The target is a bacterial protein annotated as pyridoxamine 5'-phosphate oxidase putative domain-containing protein.

Target sequence: MASPSDRFRQIISYALVTGRDAHGKPTLGAVTSARARVQPSRRLIRDAGGNEHLASHVIYTDAPLTLLHRLWLPGEDTSDFNRARRPVAVDELVDGAGMVRFRKVWL

Starting minibinder sequence: SIYFPGGGSLSPEDAEDLKKYIDRVKASKNPNTRQFYAMLIDIILHDSAGFNPEYEEEDEVDDENFTEEQKEIIREGMKLVREVEKEEDNQ

Here is the predicted structure of the unmutated complex.
């Protein structure tokens, strides 16, 4: 049976927000790499607060990304924390046993 | 550019996969199974055919690089991705 990871042929990087500095800017933990599929999007996505955002990207991955992470797209400089991207929404798809199979991450 | 290898053609392998995933969406009533295979269809449509199902009424598959059979499969794939997307929105 085909695995979704056979189609996740790109590499993204992500880091957990660990706090905020004196200026209120997020501080990030260790950077982790993961396989993913990144596609352009123009879909209108509603965030947790009910605000609508025009998504620029959708990302399919089995990495454990959440709204508390920041991420870099393929080829972006992971040392540049100012350019780390904030997810608008994360959708989890679960199997019949309740296990998360993959995530859709909207940027 | 993040990616977009190929586009404008549908390899025999991707055409076979696309048919298979379409059949699996049609055969299942399980929302998670339908969403899983619709995702795979969506990826193939972007990679191989250069189509984005998010564009409403993207019905013109007139590219000379596709056979009539391939055009039908691409249209069907886009239809199913949109169908599953509506199912997700109604949850």
């Amino acid at each position: 049976m085909a695995s979704p990871s056979d189609r996740f042929r790109q590499i993204i990087s992500y880091a957990l927000v660990t706090g905020r500095d004196a200026h209120g800017k997020p501080t990030l933990g260790a950077v982790t790499s993961a396989r993913a599929r990144v596609q352009p999007s123009r879909r209108l996505i509603r965030d947790a607060g009910g605000n609508e955002h025009l998504a620029s990207h959708v990302i399919y991955t089995d990495a454990p990304l959440t709204l508390l992470h920041r991420l870099w797209l393929p080829g972006e400089d992971t040392s540049d924390f100012n350019r780390a991207r904030r997810p608008v929404a994360v959708d989890e798809l679960v199997d019949g046993a309740g296990m998360v199979r993959f995530r859709k991450v909207w940027l | 550019s993040i990616y977009f290898p190929g586009g404008g053609s549908l390899s025999p392998e991707d055409a076979e996969d696309l048919k298979k995933y379409i059949d699996r969406v049609k055969a299942s009533k399980n929302p998670n199974t339908r969403q899983f295979y619709a995702m795979l269809i969506d990826i193939i449509l972007h990679d191989s055919a250069g189509f984005n199902p998010e564009y409403e009424e993207e019905d013109e598959v007139d590219d000379e690089n596709f056979t009539e059979e391939q055009k039908e499969i691409i249209r069907e794939g886009m239809k199913l991705v949109r169908e599953v997307e509506k199912e997700e929105d109604n949850q």

Every structure and binding outcome described here is a computational prediction, not a measurement.

The first candidate makes two mutations, Gln35Phe and Ile43Ser, in helix 2 of the starting binder, which serves as the initial template. Gln35 rests against target Leu93, and Ile43 against target Arg7, Arg37 and Tyr60. The pair is predicted to be strongly deleterious and is discarded. The model cannot place this binder with confidence, so no new contacts can be read. Losing the nonpolar bulk of Ile43 or crowding Leu93 with a ring could each be responsible.

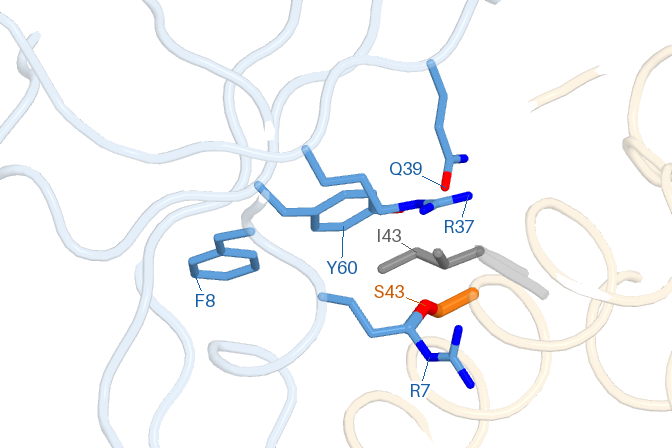
Binder mutation Ile43Ser, with the old side chain in gray, the new one in orange, and target Arg7, Phe8, Arg37, Gln39 and Tyr60 in blue. Each close-up shows one of several predicted models, with close polar atoms joined by dashes; some don't hold up in repeat predictions, and the text doesn't count them.

Phe36Met and Asp47Gln also lie in helix 2, where Phe36 touches target Pro4 and Phe102 and Asp47 forms a salt bridge with target Arg37. Together they are predicted to be neutral, and the template stays. Met36 reaches only Phe102, while Gln47 lies against Arg37 without a charge pair. The ring and the salt bridge seem dispensable here, although opposing effects could be cancelling.

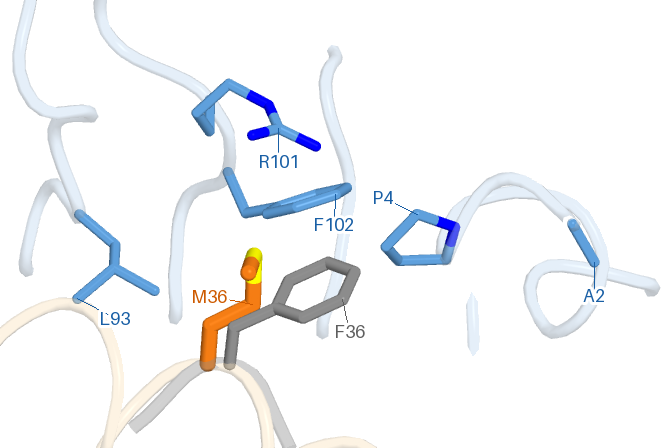
Phe36Met with target Pro4, Leu93, Arg101 and Phe102.

The next candidate combines Asn32Val and Phe36Ile. Asn32, earlier in the same helix, contacts target Val94, and Phe36 contacts target Pro4 and Phe102. The result is a predicted gain, and this design becomes the template. Val32 now meets target Leu93 and Asp95, and Ile36 adds target Arg101 to both former partners. Compact, branched nonpolar side chains probably fit this surface well, but neither mutation can be credited alone.

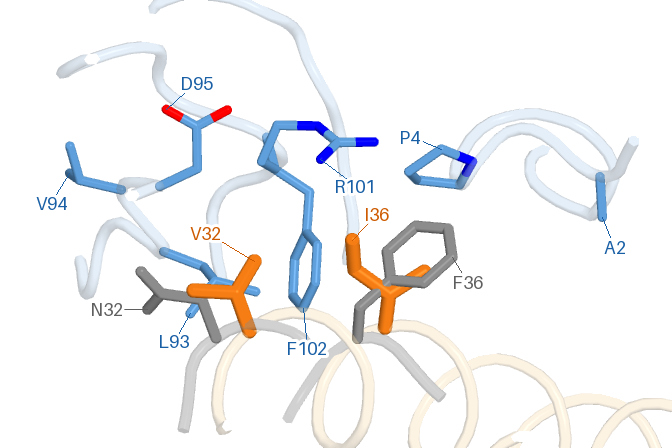
Phe36Ile and Asn32Val with target Pro4, Leu93, Val94, Asp95, Arg101 and Phe102.

On this template, Gln35Phe is paired with Glu85Leu. Gln35 touches target Leu93, while Glu85, in helix 3, lies along target Arg43 and forms a salt bridge with it. The candidate is far less likely to bind, by the model, and is dropped. No reliable binding arrangement emerges. Because both candidates containing Phe35 behave this way, the ring is suspect, though the removal of an acid beside Arg43 may also contribute.

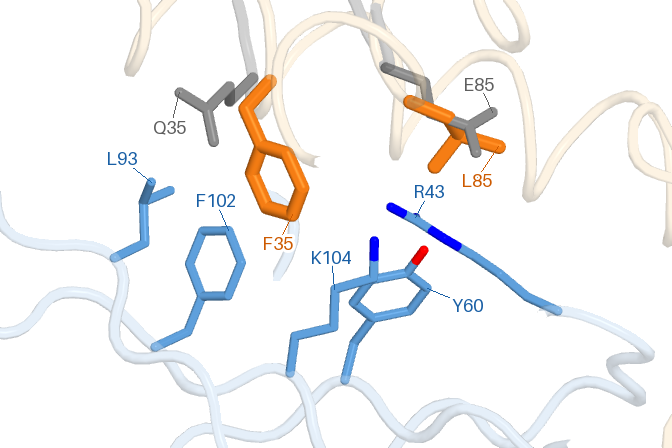
Gln35Phe and Glu85Leu with target Arg43, Tyr60, Leu93, Phe102 and Lys104.

Asp14Ser and His46Ser shorten two polar side chains. Asp14, in helix 1, pairs with the charge of target Arg7; His46, in helix 2, hydrogen-bonds to target Gln39 and lies against it and Pro40. A large predicted loss follows, leaving the template unchanged. Ser14 has no lasting contact, and Ser46 only grazes target Arg37 and Gln39. Serine is probably too short at one or both sites, and a new contact between binder Tyr55 and target Pro40 does not compensate.

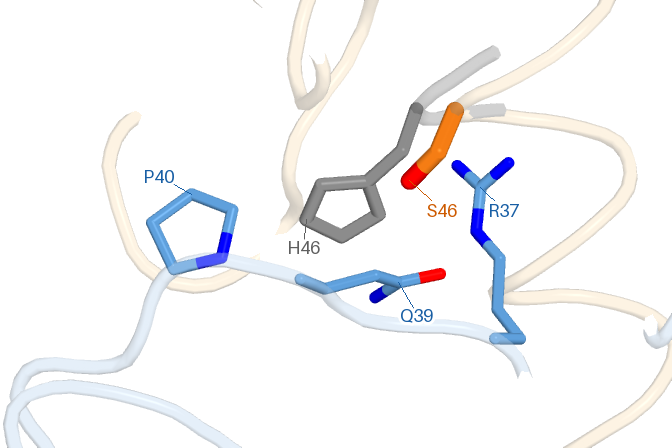
His46Ser with target Arg37, Gln39 and Pro40.

Val32Glu and Tyr55Asp introduce two acids. Val32 contacts target Leu93 and Asp95, and Tyr55, in the loop after helix 2, leans on target Arg42. The mutations are predicted to weaken binding and are not kept. Asp55 makes a salt bridge with Arg42, but Glu32 retains only Leu93, and binder Tyr21 loses its contact with target Ala2. An acid near Asp95 may be repelled, or the new charge pair may be worth less than the tyrosine's packing.

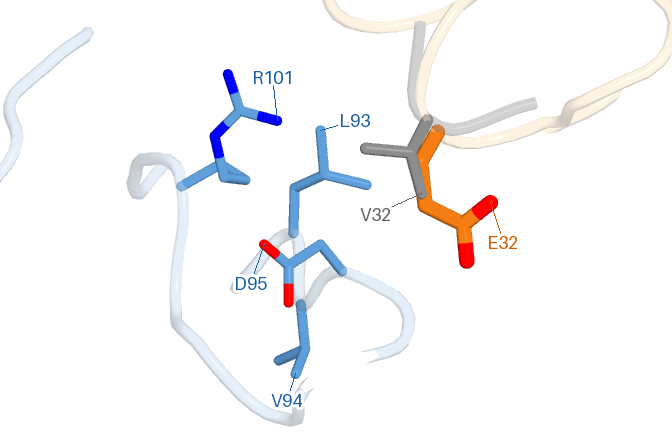
Val32Glu with target Leu93, Val94, Asp95 and Arg101.

Another candidate carries Glu54Tyr and Glu88Gln. The loop residue Glu54 lies against target Ser41 and hydrogen-bonds to it and to the backbone of Arg42; Glu88, in helix 3, forms a salt bridge with target Lys104. This is a poorer predicted binder than the template, which stands. Tyr54 trades the hydrogen bonds for packing against target Arg43 and Trp106, Gln88 holds Lys104 through a hydrogen bond, and binder Ile2 gains target Leu73. The added packing apparently cannot replace the acids' polar interactions.

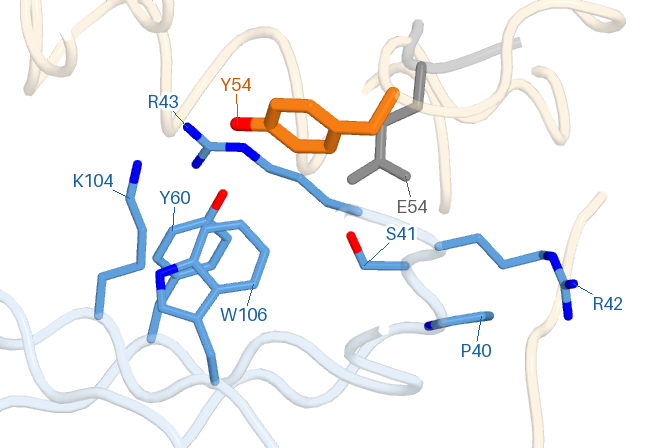
Glu54Tyr with target Ser41, Arg42, Arg43 and Trp106.

Glu54Arg and Glu85Tyr replace the acid that engages target Ser41 and Arg42 and the acid that pairs with target Arg43. They are predicted to weaken binding greatly and are set aside. The binder shifts: Arg54 merely brushes target Gln39, Pro40 and Val58, and Tyr85 hydrogen-bonds to Gln39. Helix 2 changes partners too, with binder Gln35 moving from target Leu93 to Lys104. A likely cause is the loss of charge complementarity with the target's arginine-bearing loop.

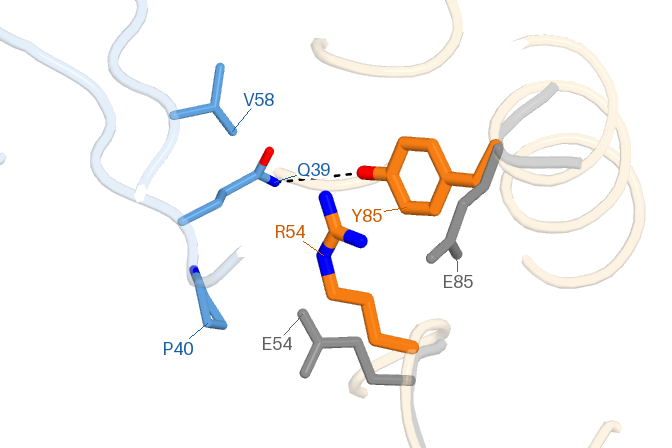
Glu54Arg and Glu85Tyr, with the old binder laid onto the new pose, and target Gln39, Pro40 and Val58.

Ile36Thr and Asp47Ile alter helix 2, where Ile36 sits among target Pro4, Arg101 and Phe102 and Asp47 is salt-bridged to target Arg37. The combination is predicted to be deleterious, so the template is retained. Thr36 makes only glancing contacts, and Ile47 touches Arg37 without balancing its charge. Binder Tyr37 gains target Met1, while binder Tyr21 loses target Ala2. Since an uncharged residue at 47 is tolerated in an earlier pair, the smaller, more polar Thr36 is the likelier cause.

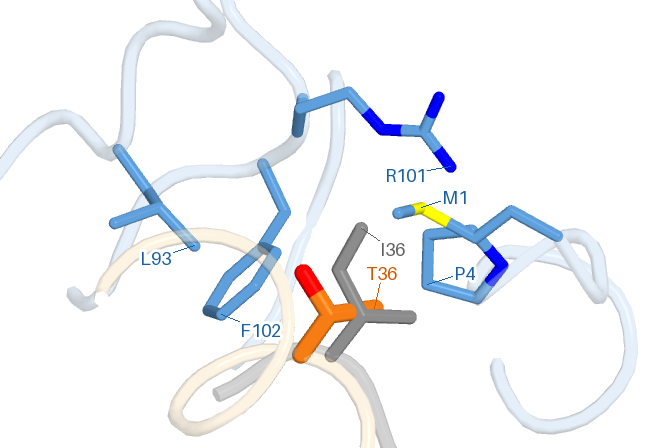
Ile36Thr with target Met1, Pro4, Leu93, Arg101 and Phe102.

Val32Asp is next combined with Asp42Leu. Val32 touches target Leu93 and Asp95, and Asp42, in helix 2, hydrogen-bonds to target Gln39 and Tyr60. The outcome is a predicted loss, and neither mutation is adopted. Asp32 keeps Leu93 and bonds to the backbone of target Val94, whereas Leu42 simply rests on Gln39. Among other rearrangements, binder Ile36 and Met39 both leave target Pro4. The cost may come from leucine's inability to hydrogen-bond, or again from an acid near Asp95.

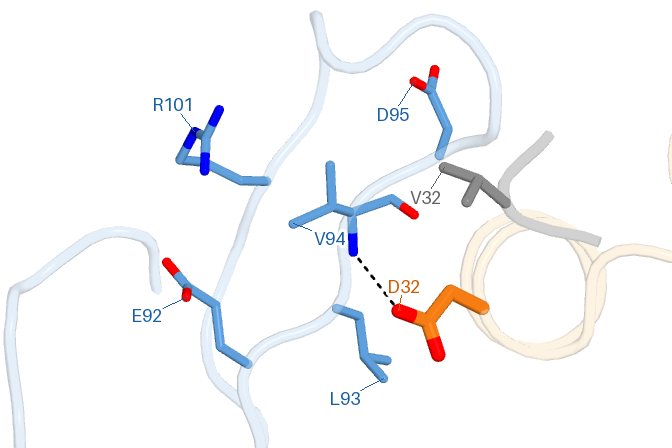
Val32Asp with target Glu92, Leu93, Val94, Asp95 and Arg101.

The single mutation Glu88Lys reverses the charge of the residue paired with target Lys104. By the model, this candidate is less likely to bind, and Glu88 stays. Lys88 finds a salt bridge with target Asp91 but sits close to the positive Lys104, which now pairs with binder Glu85. Repulsion and the loss of the original pairing appear to outweigh both new bridges.

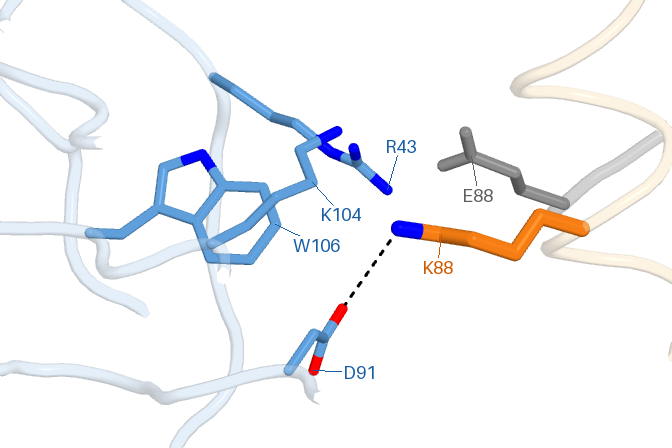
Glu88Lys with target Arg43, Asp91, Lys104 and Trp106.

His46Glu replaces the histidine that hydrogen-bonds to target Gln39 and also touches Pro40. The mutation is predicted to be neutral and is not carried forward. Glu46 stays against Gln39 and forms a salt bridge with target Arg37, while binder Ile43 gains target Phe8. The new charge pair plausibly makes up for the histidine's lost interactions.

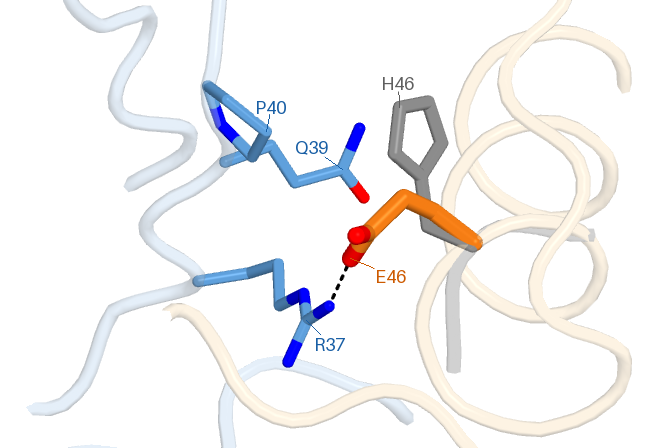
His46Glu with target Arg37, Gln39 and Pro40.

Ile36Phe restores a starting residue and is accompanied by Ile43Ser. In the template, Ile36 contacts target Pro4, Arg101 and Phe102, and Ile43 contacts target Arg7, Arg37 and Tyr60. The candidate is a much poorer predicted binder and is discarded. Phe36 keeps the isoleucine's partners and adds target Ala2. Ser43 hydrogen-bonds to Arg7 and still touches both arginines but loses Tyr60, and binder His46 leaves target Pro40. Both candidates with Ser43 show large predicted losses, suggesting a need for nonpolar bulk there, although neither isolates it.

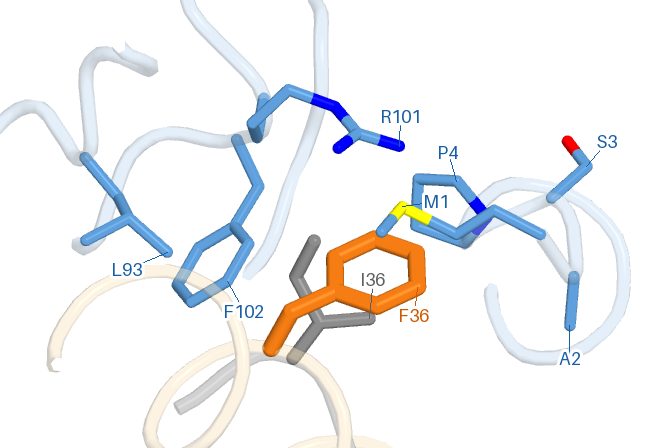
Ile36Phe with target Ala2, Pro4, Arg101 and Phe102.

Ala38Gly, in helix 2, and Ala49Leu, in the following loop, change residues with no persistent target contact. The pair is predicted to strengthen binding, and both enter the template. Neither new residue engages the target steadily. Binder Glu54 gains packing against target Arg43, while binder Asp42 loses its hydrogen bond to target Gln39, binder Ile43 its contact with target Tyr60, and binder Glu85 its salt bridge to Arg43. These contacts do not explain the gain; an adjustment within the binder's own fold is possible.

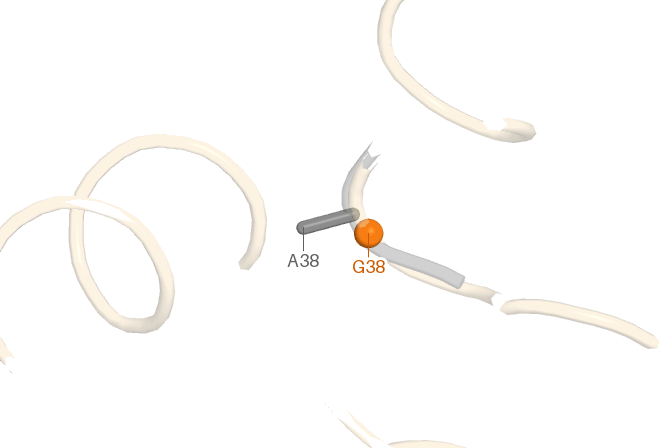
Ala38Gly, with no target residue near enough to be drawn.

Tyr21Trp and Ile43Trp enlarge two side chains: Tyr21, in helix 1, touches target Ala2, and Ile43 now touches target Arg7 and Arg37. The predicted loss is large, and the template is unchanged. Trp21 scarcely reaches Ala2, while Trp43 spreads across target Pro4, Arg7, Phe8, Arg37 and Tyr60. The binder moves, and its Val32 loses target Leu93 and Asp95. Despite its wider contacts, the indole at 43 may lever helix 2 out of position.

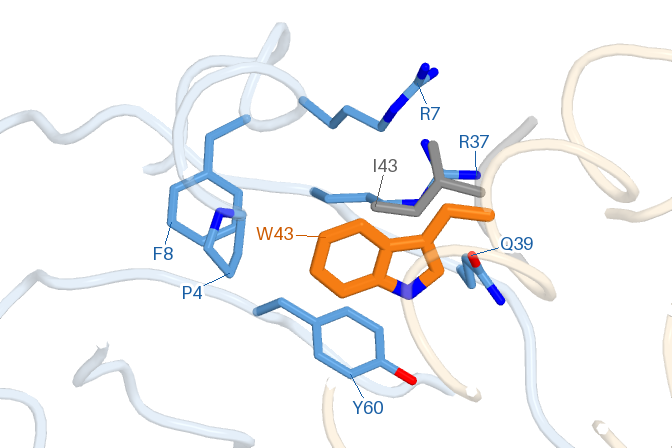
Ile43Trp with target Pro4, Arg7, Phe8, Arg37, Gln39 and Tyr60.

Glu57Gly removes a binder loop side chain that has no stable partner on the target. Predicted binding is essentially unchanged, and the template keeps Glu57. Gly57 likewise makes no lasting contact, consistent with a position that contributes little to the interface.

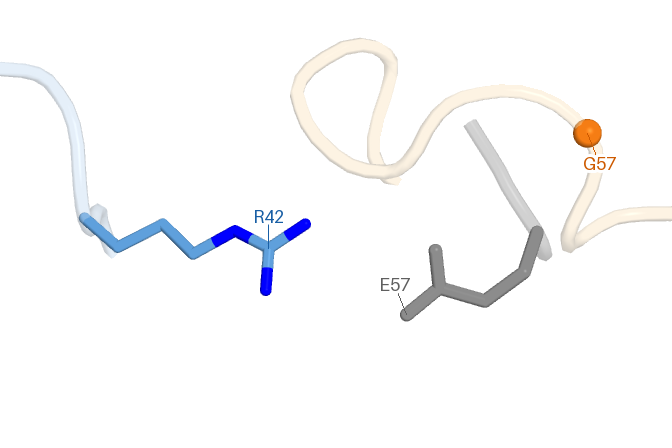
Glu57Gly with target Arg42.

Asp42Asn exchanges an acid for an amide of similar size at a residue that hydrogen-bonds to target Tyr60. It is predicted to be beneficial and joins the template. Asn42 preserves the hydrogen bond, and binder Tyr37 gains contact with target Met1. The site seems to need a polar group more than a charge, perhaps because a neutral amide is less costly to shield from water.

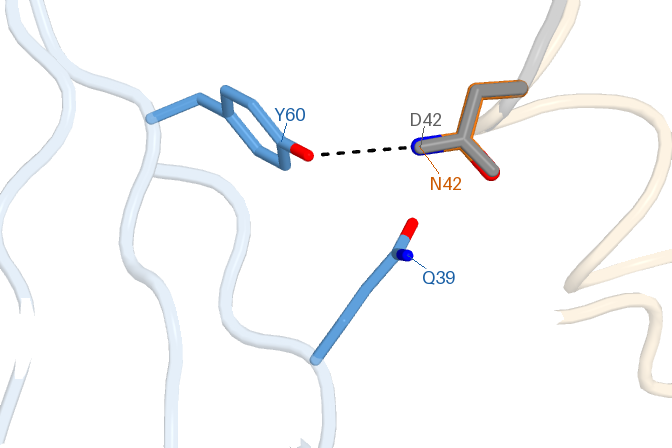
Asp42Asn with target Gln39 and Tyr60.

Glu54Arg is then made alone. In the template, Glu54 hydrogen-bonds to target Ser41 and the Arg42 backbone and lies against Ser41 and Arg43. The mutation is predicted to be strongly deleterious and is rejected. Arg54 loses both hydrogen bonds and brings its positive charge up against Arg43. Here the effect belongs to position 54, and probably reflects both the missing bonds and repulsion.

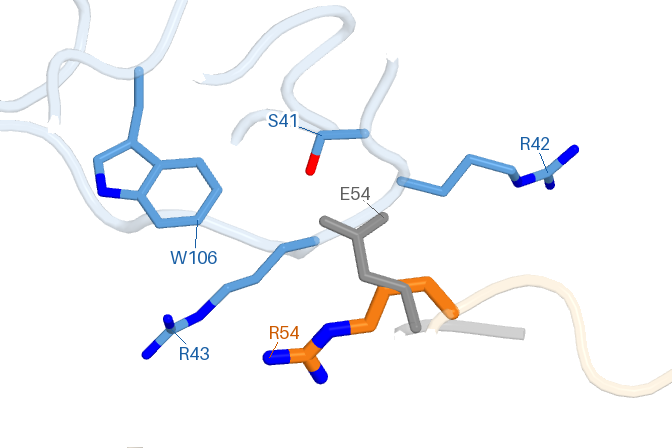
Glu54Arg with target Ser41, Arg42, Arg43 and Trp106.

The best design overall carries Asn32Val, Phe36Ile, Ala38Gly, Asp42Asn and Ala49Leu, and is a far better predicted binder than the starting sequence.

Final sequence: SIYFPGGGSLSPEDAEDLKKYIDRVKASKNPVTRQIYGMLINIILHDSLGFNPEYEEEDEVDDENFTEEQKEIIREGMKLVREVEKEEDNQ

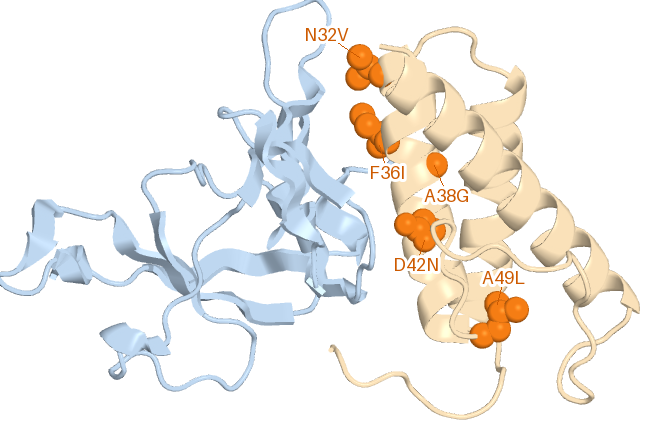
The whole final complex, with the target in pale blue, the binder in pale orange and the side chains that differ from the start as orange spheres.

For this target, the predictions favor a binder whose helix 2 presents medium-sized nonpolar side chains: Val32 against target Leu93 and Asp95, Ile36 and Met39 against target Pro4 and Phe102, and Ile43 against target Arg7 and Arg37. Along the same helix, they prefer a neutral amide at 42 for target Tyr60 and accept histidine or glutamate at 46, beside target Gln39. Binder Gly38 and Leu49 are favored as a pair, without steady contacts of their own.

Around this helix, the predictions favor well-placed acids, most clearly Glu54 for the target's Ser41 to Arg43 loop and Glu88 for target Lys104. The best design also retains Asp14 and Asp17 opposite target Arg7, Asp47 opposite target Arg37, and Asp89 opposite target Arg43. Positive charge at binder position 54 or 88 is the clearest thing to avoid. With less certainty, because the evidence comes from paired mutations, the predictions also disfavor acids at 32, phenylalanine at 35, threonine at 36, serines at 14 and 46 together, and a side chain at 43 as small as serine or as large as tryptophan.